The target is a bacterial integron gene cassette protein, and the site chosen on it poses a mixed chemical problem. One part is a fairly flat, largely uncharged strand surface: His19, Phe20, Ala21, Leu29, Asn73, Ser74 and Gly75, with Tyr77 and Ile84 in nearby loops. Beside it runs a strongly basic strip of Arg87, Arg88 and Lys90. A binder has to fill the first region and answer the positive charge of the second.

Target sequence: MKQLLRLRIVVTEPVPGVHFALQRGKSDLVAPTSREPELIFDFPVHADLSSDPLRLTGEFTQGPPAARFIYINSGSYAGQPGKIWSRRAKVPITGIPAQLAKDAIASNGVLQAVVYGIAKDCGKFCASVPLLRDWVVVSVG

The binder is a 69-residue minibinder whose helices 1 and 2 supply most of the contacts.

Starting binder sequence: MDMKGLSEEEREKVANEFQKELLKEMEKRGVDPEKNIKALFLFFNAVFDADEVKSPEEEARELLDEYLR

Every structure and binding outcome below is a computational estimate derived from predicted interfaces; none has been measured. Each candidate is compared with the current lead, which at first is the starting design.

### Candidate 1: F41N + F48L

Both edits fall on helix 2 of the binder. In the lead, Phe41 lies against target Ala21, Asn73, Ser74 and Gly75, while Phe48 covers Arg88 and Ala127. The edits put a small polar amide at 41 and a smaller aliphatic chain at 48.

The grip of the F41N + F48L variant on the target is predicted to loosen greatly, so the lead stays. The model gives no reliable placement for either new side chain. Losing two aromatic rings at once is a likely cause, but the pair cannot be separated here.

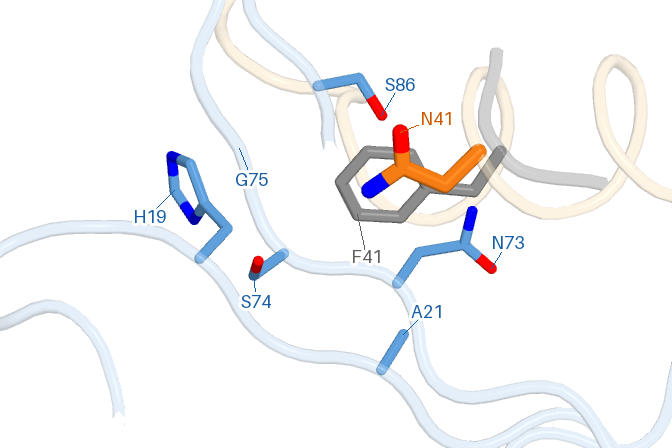
Close-up of F41N, the variant laid onto the earlier design's pose, with the old side chain gray, the new one orange and target residues including His19, Asn73 and Ser74 blue. Throughout, dashed lines are the polar contacts of just the one model drawn; the text follows the consensus of the predictions, so the two can differ.

### Candidate 2: F48E

This edit tests position 48 alone, replacing the phenylalanine over Arg88 and Ala127 with an acid that could pair with the basic strip.

Binding of the binder after F48E is predicted to be worse than that of the current lead, which is kept. Glu48 does form salt bridges with Arg88 and Lys90. Elsewhere, however, binder Glu12 loses its contact with Cys126 and its hydrogen bond to the backbone of Ala127, and Lys38 leaves Ala21. The new charge pairs probably do not repay the lost ring and these other contacts.

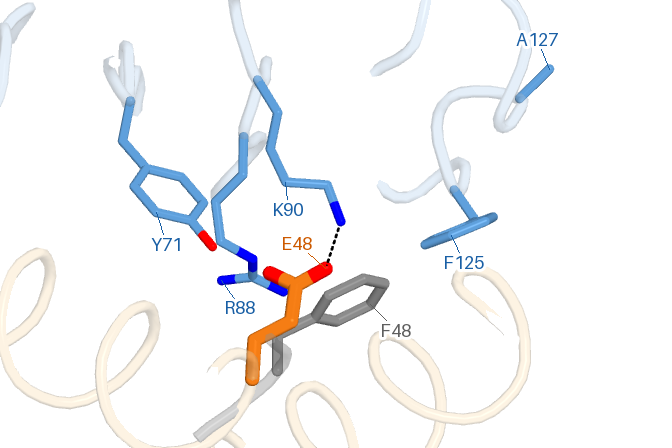
Close-up of F48E with target residues Tyr71, Arg88, Lys90, Phe125 and Ala127.

### Candidate 3: L42F + F44Y

Two more helix 2 positions change. Leu42 sits against target Gln23, Ser27 and Leu29; Phe44 rests on Phe125. The first edit enlarges a side chain, and the second adds a hydroxyl to a ring.

Following L42F + F44Y, binding to the target is predicted to be much reduced, and the lead does not change. Neither new side chain is placed with confidence. Phenylalanine may be too bulky at 42, or the added polarity may hurt at 44; the combined result cannot say which.

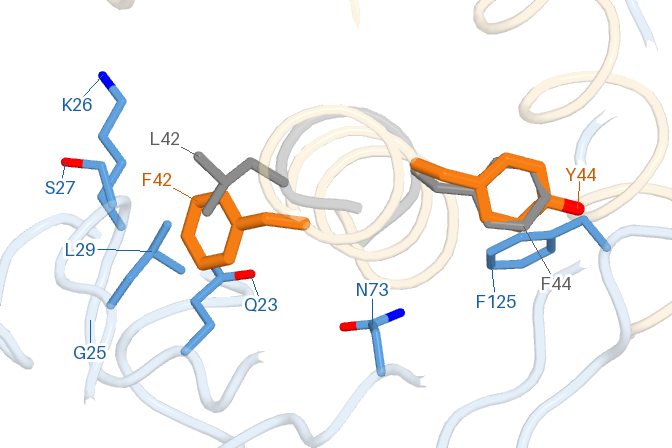
Close-up of L42F and F44Y, the variant laid onto the earlier design's pose, with target residues including Gln23, Leu29 and Phe125.

### Candidate 4: E8L + E12R

The edits move to helix 1. Glu8 makes only marginal contact with target Lys90, Ala127 and Ser128. Glu12 does more, touching Cys126 and Ala127 and hydrogen-bonding to the backbone of Ala127. One acid becomes a neutral leucine, the other a basic arginine.

E8L + E12R, binder against the target: a large predicted regression from the current lead, which remains in place. The new side chains have no dependable position. Removing two negative charges and adding a positive one near Lys90 and Lys124 plausibly creates repulsion, though the share of each edit is unknown.

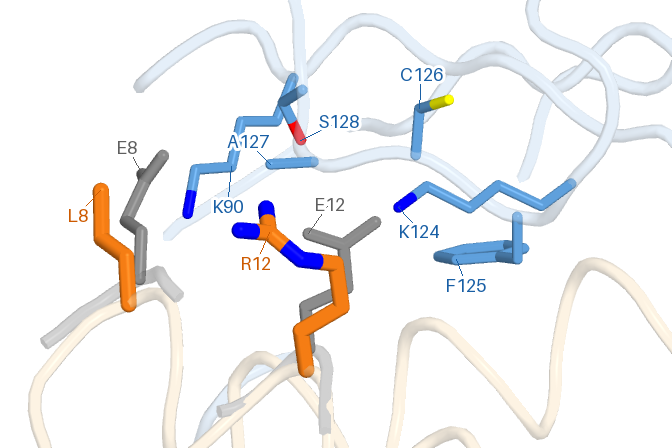
Close-up of E8L and E12R, the variant laid onto the earlier design's pose, with target residues including Lys90, Lys124 and Ala127.

### Candidate 5: F18M

Phe18 is on helix 1 but has no steady contact with the target. The edit exchanges its ring for a flexible, still hydrophobic chain.

Benchmarked against the current lead, the F18M variant is predicted to rank higher for binding. It becomes the new lead, and F18M is carried forward. Met18 does not touch the target either, but the whole pose shifts. Glu8, Glu9 and Glu12 now contact Phe125, while Glu12 gives up Cys126 and its hydrogen bond to Ala127, and Pro33 leaves Tyr77. The contacts do not explain why this mixed exchange comes out ahead.

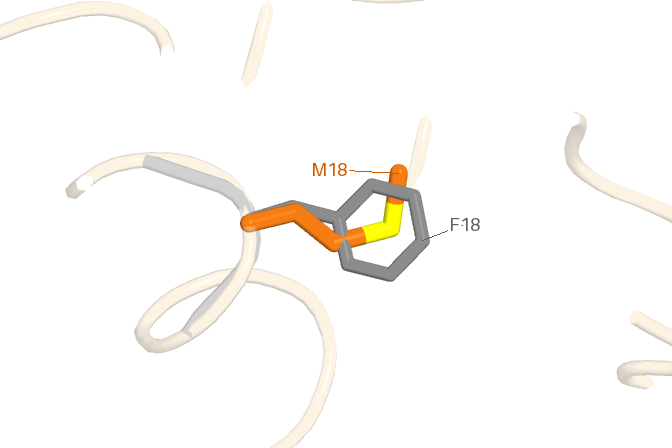
Close-up of F18M, with the old binder laid onto the new pose and no target residue close enough to be drawn.

### Candidate 6: F44L

In the shifted pose, Phe44 no longer meets Phe125; it covers Ser86, Arg87 and Arg88. The edit keeps the position hydrophobic but removes the ring.

The grip of the F44L variant on the target is predicted to loosen, and the lead holds. The pose moves again: Leu44 contacts Phe125, Glu12 regains Cys126 and the backbone of Ala127, and Asn16 hydrogen-bonds to the backbone of Phe125 instead of Ser86. Leucine, smaller and not aromatic, probably cannot replace phenylalanine's cover over the arginines.

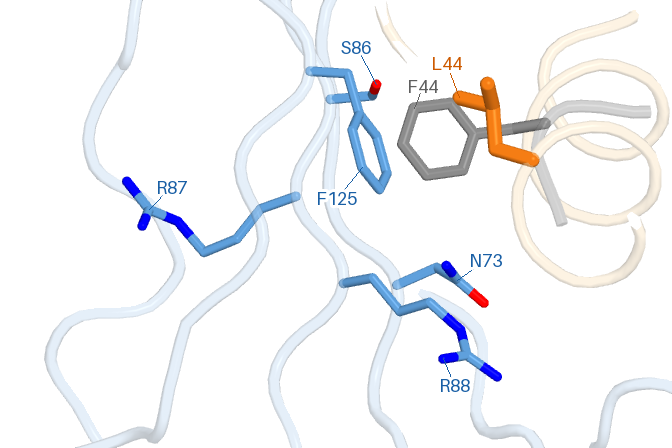
Close-up of F44L with target residues Asn73, Ser86, Arg87, Arg88 and Phe125.

### Candidate 7: Q19R + E34D

Gln19, on helix 1, lies against target Tyr77. Glu34, in the loop between the helices, hydrogen-bonds to His19. The edits lengthen and charge the first side chain and shorten the second, keeping its acid.

Binding of the binder after Q19R + E34D is predicted to be far worse than that of the current lead, which stays. Arg19 moves to Ile84, and Asp34 contacts Tyr77 without the bond to His19. Asn16 also loses its packing on Ser86, and Asp49 its contact with Ala66. The shorter acid may fall short of His19, but the two edits remain entangled.

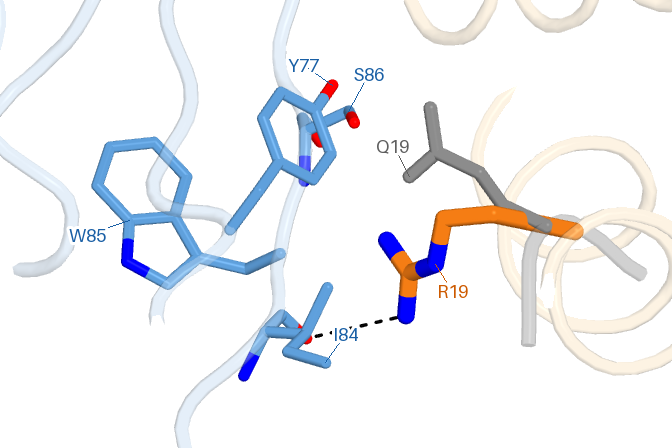
Close-up of Q19R with target residues Tyr77, Ile84, Trp85 and Ser86.

### Candidate 8: F44D

Position 44 is tested again, this time with an acid in place of the ring over Ser86, Arg87 and Arg88. On charge alone, aspartate might seem at home there.

Following F44D, binding to the target is predicted to be much reduced, so the lead is retained. Asp44 makes only slight contact with Arg88 and no listed salt bridge. The pose shifts, and Asn16 loses its hydrogen bond to the backbone of Ser86. The likely reason is that a small acid cannot supply the broad contact of phenylalanine.

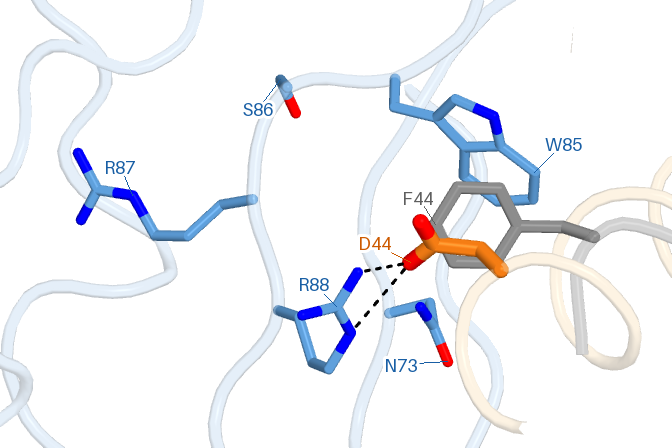
Close-up of F44D with target residues Asn73, Trp85, Ser86, Arg87 and Arg88.

### Candidate 9: N16E + D49P

Asn16, on helix 1, packs against Ser86 and hydrogen-bonds to its backbone. Asp49, near the end of helix 2, forms a salt bridge with Arg88 and touches Ala66. The edits give one position a charge and take a charge from the other.

N16E + D49P, binder against the target: predicted to be a large regression from the current lead, which is unchanged. Neither new residue is confidently placed. Proline cannot form a salt bridge with Arg88, which may account for part of the loss; the effect of N16E is not isolated.

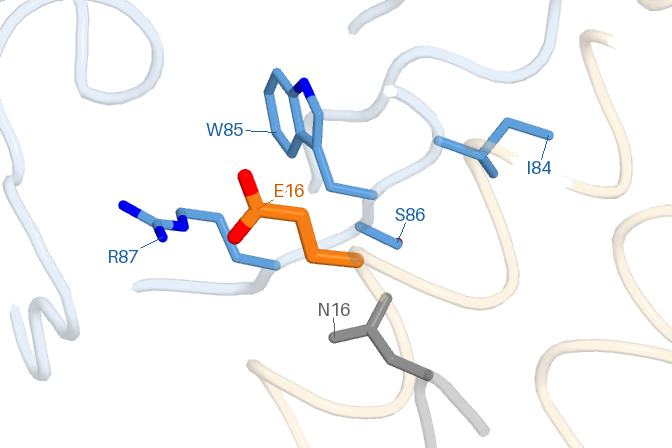
Close-up of N16E, the variant laid onto the earlier design's pose, with target residues Ile84, Trp85, Ser86 and Arg87.

### Candidate 10: K4A + A46L

Lys4 lies in the loop before helix 1, and Ala46 is on helix 2. Neither has a steady contact with the target. One edit removes a positive charge; the other enlarges a hydrophobic side chain.

Benchmarked against the current lead, the K4A + A46L variant is predicted to rank higher for binding. Both edits are carried forward with F18M in the new lead. The new residues still do not touch the target, but Glu12 gains a salt bridge with Arg87 and Gln19 a hydrogen bond to Tyr77. In exchange, Glu9 leaves Phe125, Asn45 loses its bond to Gln23, and Asp49 leaves Ala66. The added charge pair may help, but how these distant edits produce it is unclear, as is the contribution of each.

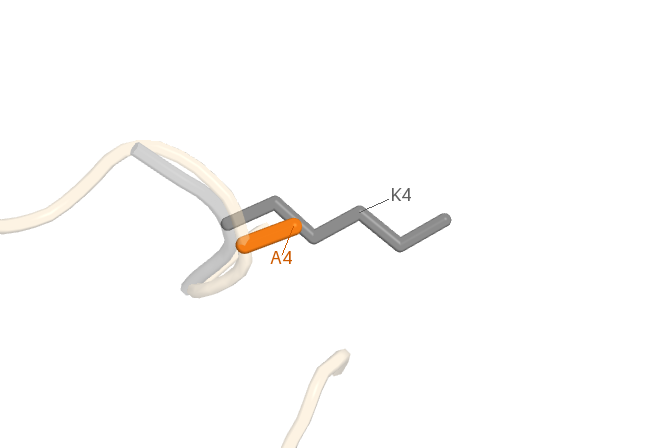
Close-up of K4A, with no target residue close enough to be drawn.

### Candidate 11: F41H

Phe41 now has the widest contact in the interface: His19, Phe20, Ala21, Leu29, Asn73, Ser74, Gly75 and Tyr77. Histidine keeps an aromatic ring but makes it smaller and more polar.

The grip of the F41H variant on the target is predicted to loosen greatly, and the lead remains. His41 keeps only Leu29, Asn73 and Ser74. Gln19 also loses Tyr77, and Glu34 loses its hydrogen bond to His19. A smaller, polar ring probably fills this surface poorly.

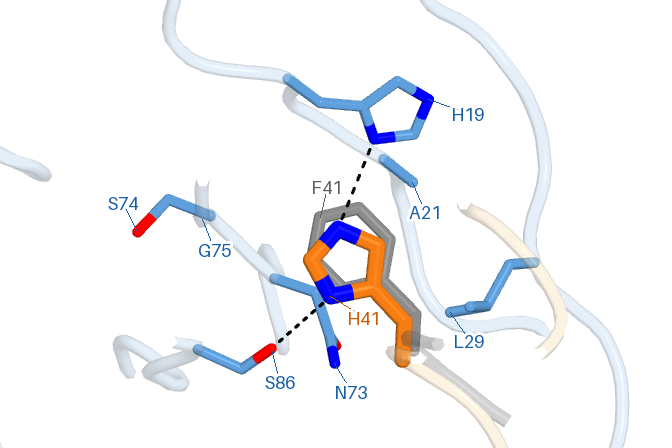
Close-up of F41H with target residues including His19, Ala21, Leu29 and Asn73.

### Candidate 12: D49N + E52S

Asp49 holds a salt bridge with Arg88, while Glu52, in the loop after helix 2, has no steady target contact. Both edits replace an acid with a neutral polar residue.

Binding of the binder after D49N + E52S is predicted to be far worse than that of the current lead, which is kept. Neither new side chain has a trustworthy position. Asparagine is close to aspartate in size but lacks its charge, so losing the Arg88 pair is a reasonable suspect, with E52S not ruled out.

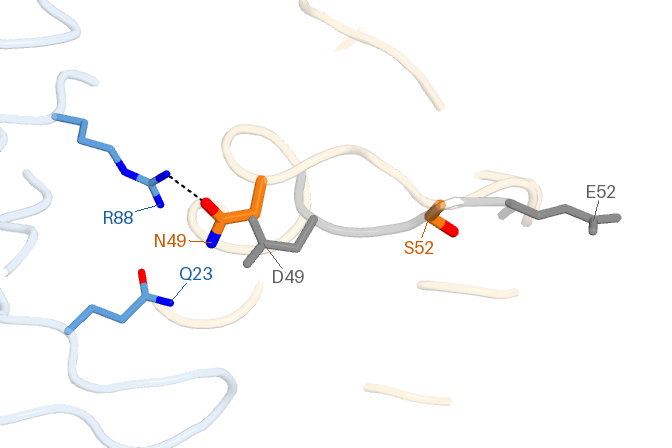
Close-up of D49N and E52S with target residues Gln23 and Arg88.

### Candidate 13: L42P

Leu42 sits mid-helix against Ser27 and Leu29. The edit puts proline there, on its own.

Following L42P, binding to the target is predicted to be greatly reduced, and the lead stands. The interface is not modelled with confidence. Proline disfavors the middle of a helix, so the edit probably disturbs helix 2 as well as removing leucine's contact.

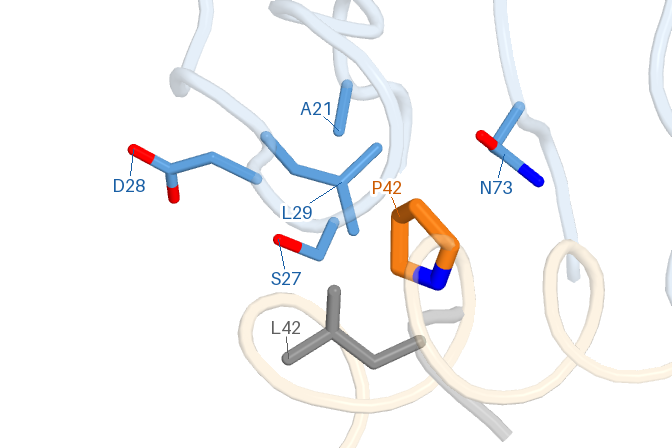
Close-up of L42P, the variant laid onto the earlier design's pose, with target residues including Ser27, Asp28 and Leu29.

### Candidate 14: E12K + N16A

Glu12 pairs with Arg87, and one helical turn on, Asn16 packs against Ser86 and bonds to its backbone. The edits reverse the charge at 12 and strip the amide from 16.

E12K + N16A, binder against the target: a large regression from the current lead is predicted, so nothing is carried forward. The new contacts cannot be read reliably. Lysine facing Arg87 would likely repel it, and alanine cannot make the side-chain hydrogen bond, but the two losses are not separated.

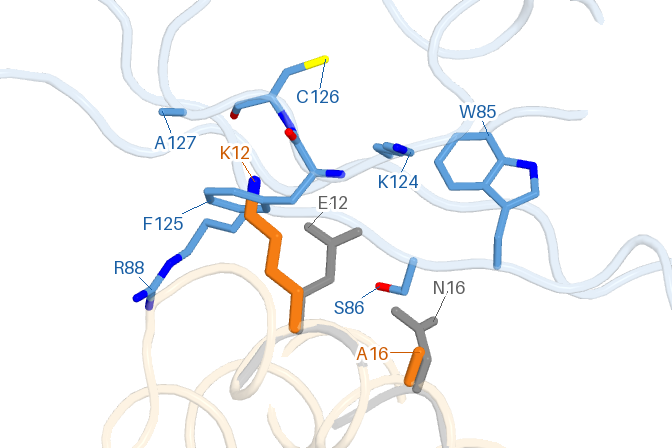
Close-up of E12K and N16A, the variant laid onto the earlier design's pose, with target residues including Ser86, Arg88 and Lys124.

### Candidate 15: F44A

Phe44 still covers Ser86, Arg87 and Arg88. This edit cuts it back to a single methyl group.

Benchmarked against the current lead, the F44A variant is predicted to rank far lower for binding, and the lead persists. Ala44 scarcely reaches Ser86. The pose shifts, costing Glu8 its salt bridge with Lys90 and Asn16 its contacts with Ser86. Loss of bulk is the probable cause.

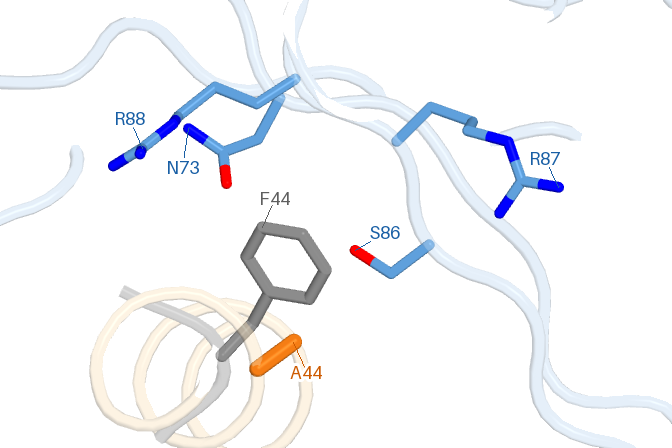
Close-up of F44A with target residues Asn73, Ser86, Arg87 and Arg88.

### Candidate 16: E8W + P33W

Glu8 forms a salt bridge with Lys90 in the lead, while Pro33, in the loop between the helices, has no steady contact. Both become large, aromatic tryptophans.

The grip of the E8W + P33W variant on the target is predicted to loosen greatly, leaving the lead as it was. Neither tryptophan is placed convincingly. Losing the negative charge opposite Lys90 may contribute, but P33W could matter too.

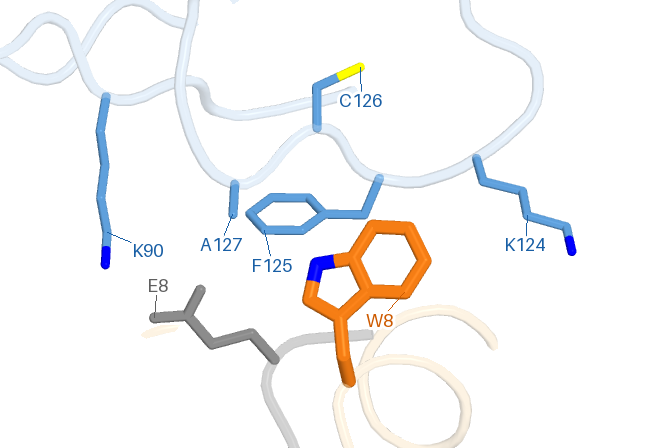
Close-up of E8W, the variant laid onto the earlier design's pose, with target residues including Lys90, Lys124 and Phe125.

### Candidate 17: E12M

The edit changes Glu12 alone, exchanging the partner of Arg87 for an uncharged chain of similar length.

Binding of the binder after E12M is predicted to be far worse than that of the current lead, which remains. No dependable contacts can be read for Met12. Since size changes little, the missing charge is the likeliest reason.

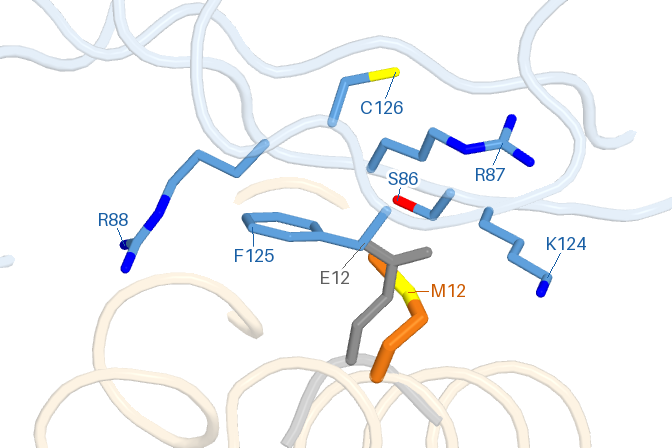
Close-up of E12M, the variant laid onto the earlier design's pose, with target residues including Arg87, Arg88 and Lys124.

### The final lead

The best predicted design is the one from candidate 10, the starting binder with F18M + K4A + A46L. It is predicted to bind far better than the start.

Final binder sequence: MDMAGLSEEEREKVANEMQKELLKEMEKRGVDPEKNIKALFLFFNLVFDADEVKSPEEEARELLDEYLR

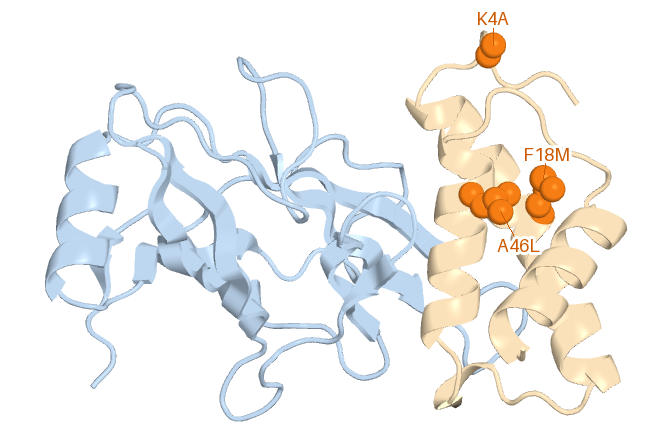
The whole final complex, target pale blue and binder pale orange, with the side chains that differ from the start as orange spheres.

### What this target wants from a binder

The predictions favor a large aromatic side chain at 41, over the His19 to Leu29 and Asn73 to Gly75 surface; even histidine falls well short. They also favor phenylalanine at 44, against Ser86, Arg87 and Arg88, where leucine, aspartate and alanine each lose ground alone. At 48, phenylalanine over Arg88 is preferred to glutamate, despite the salt bridges glutamate makes. At 42, leucine suits Ser27 and Leu29, and proline should be avoided.

Around these hydrophobic contacts, the basic strip favors acids. Glu12, facing Arg87, has the clearest support, since methionine alone costs much. Glu8 opposite Lys90 and Asp49 opposite Arg88 look valuable for the same reason, but they were changed only alongside other residues. The same doubt covers Asn16 at Ser86, Gln19 at Tyr77 and Glu34 at His19, whose polar contacts are best kept.

The predictions therefore advise against trading the central rings for small or polar groups, or removing acids that face the arginines and lysine. A fitting charge does not make up for a lost ring at 44 or 48. Finally, the predicted gains come from edits at 4, 18 and 46, which do not touch the target, so positions outside the interface deserve testing even when contacts cannot explain their effect.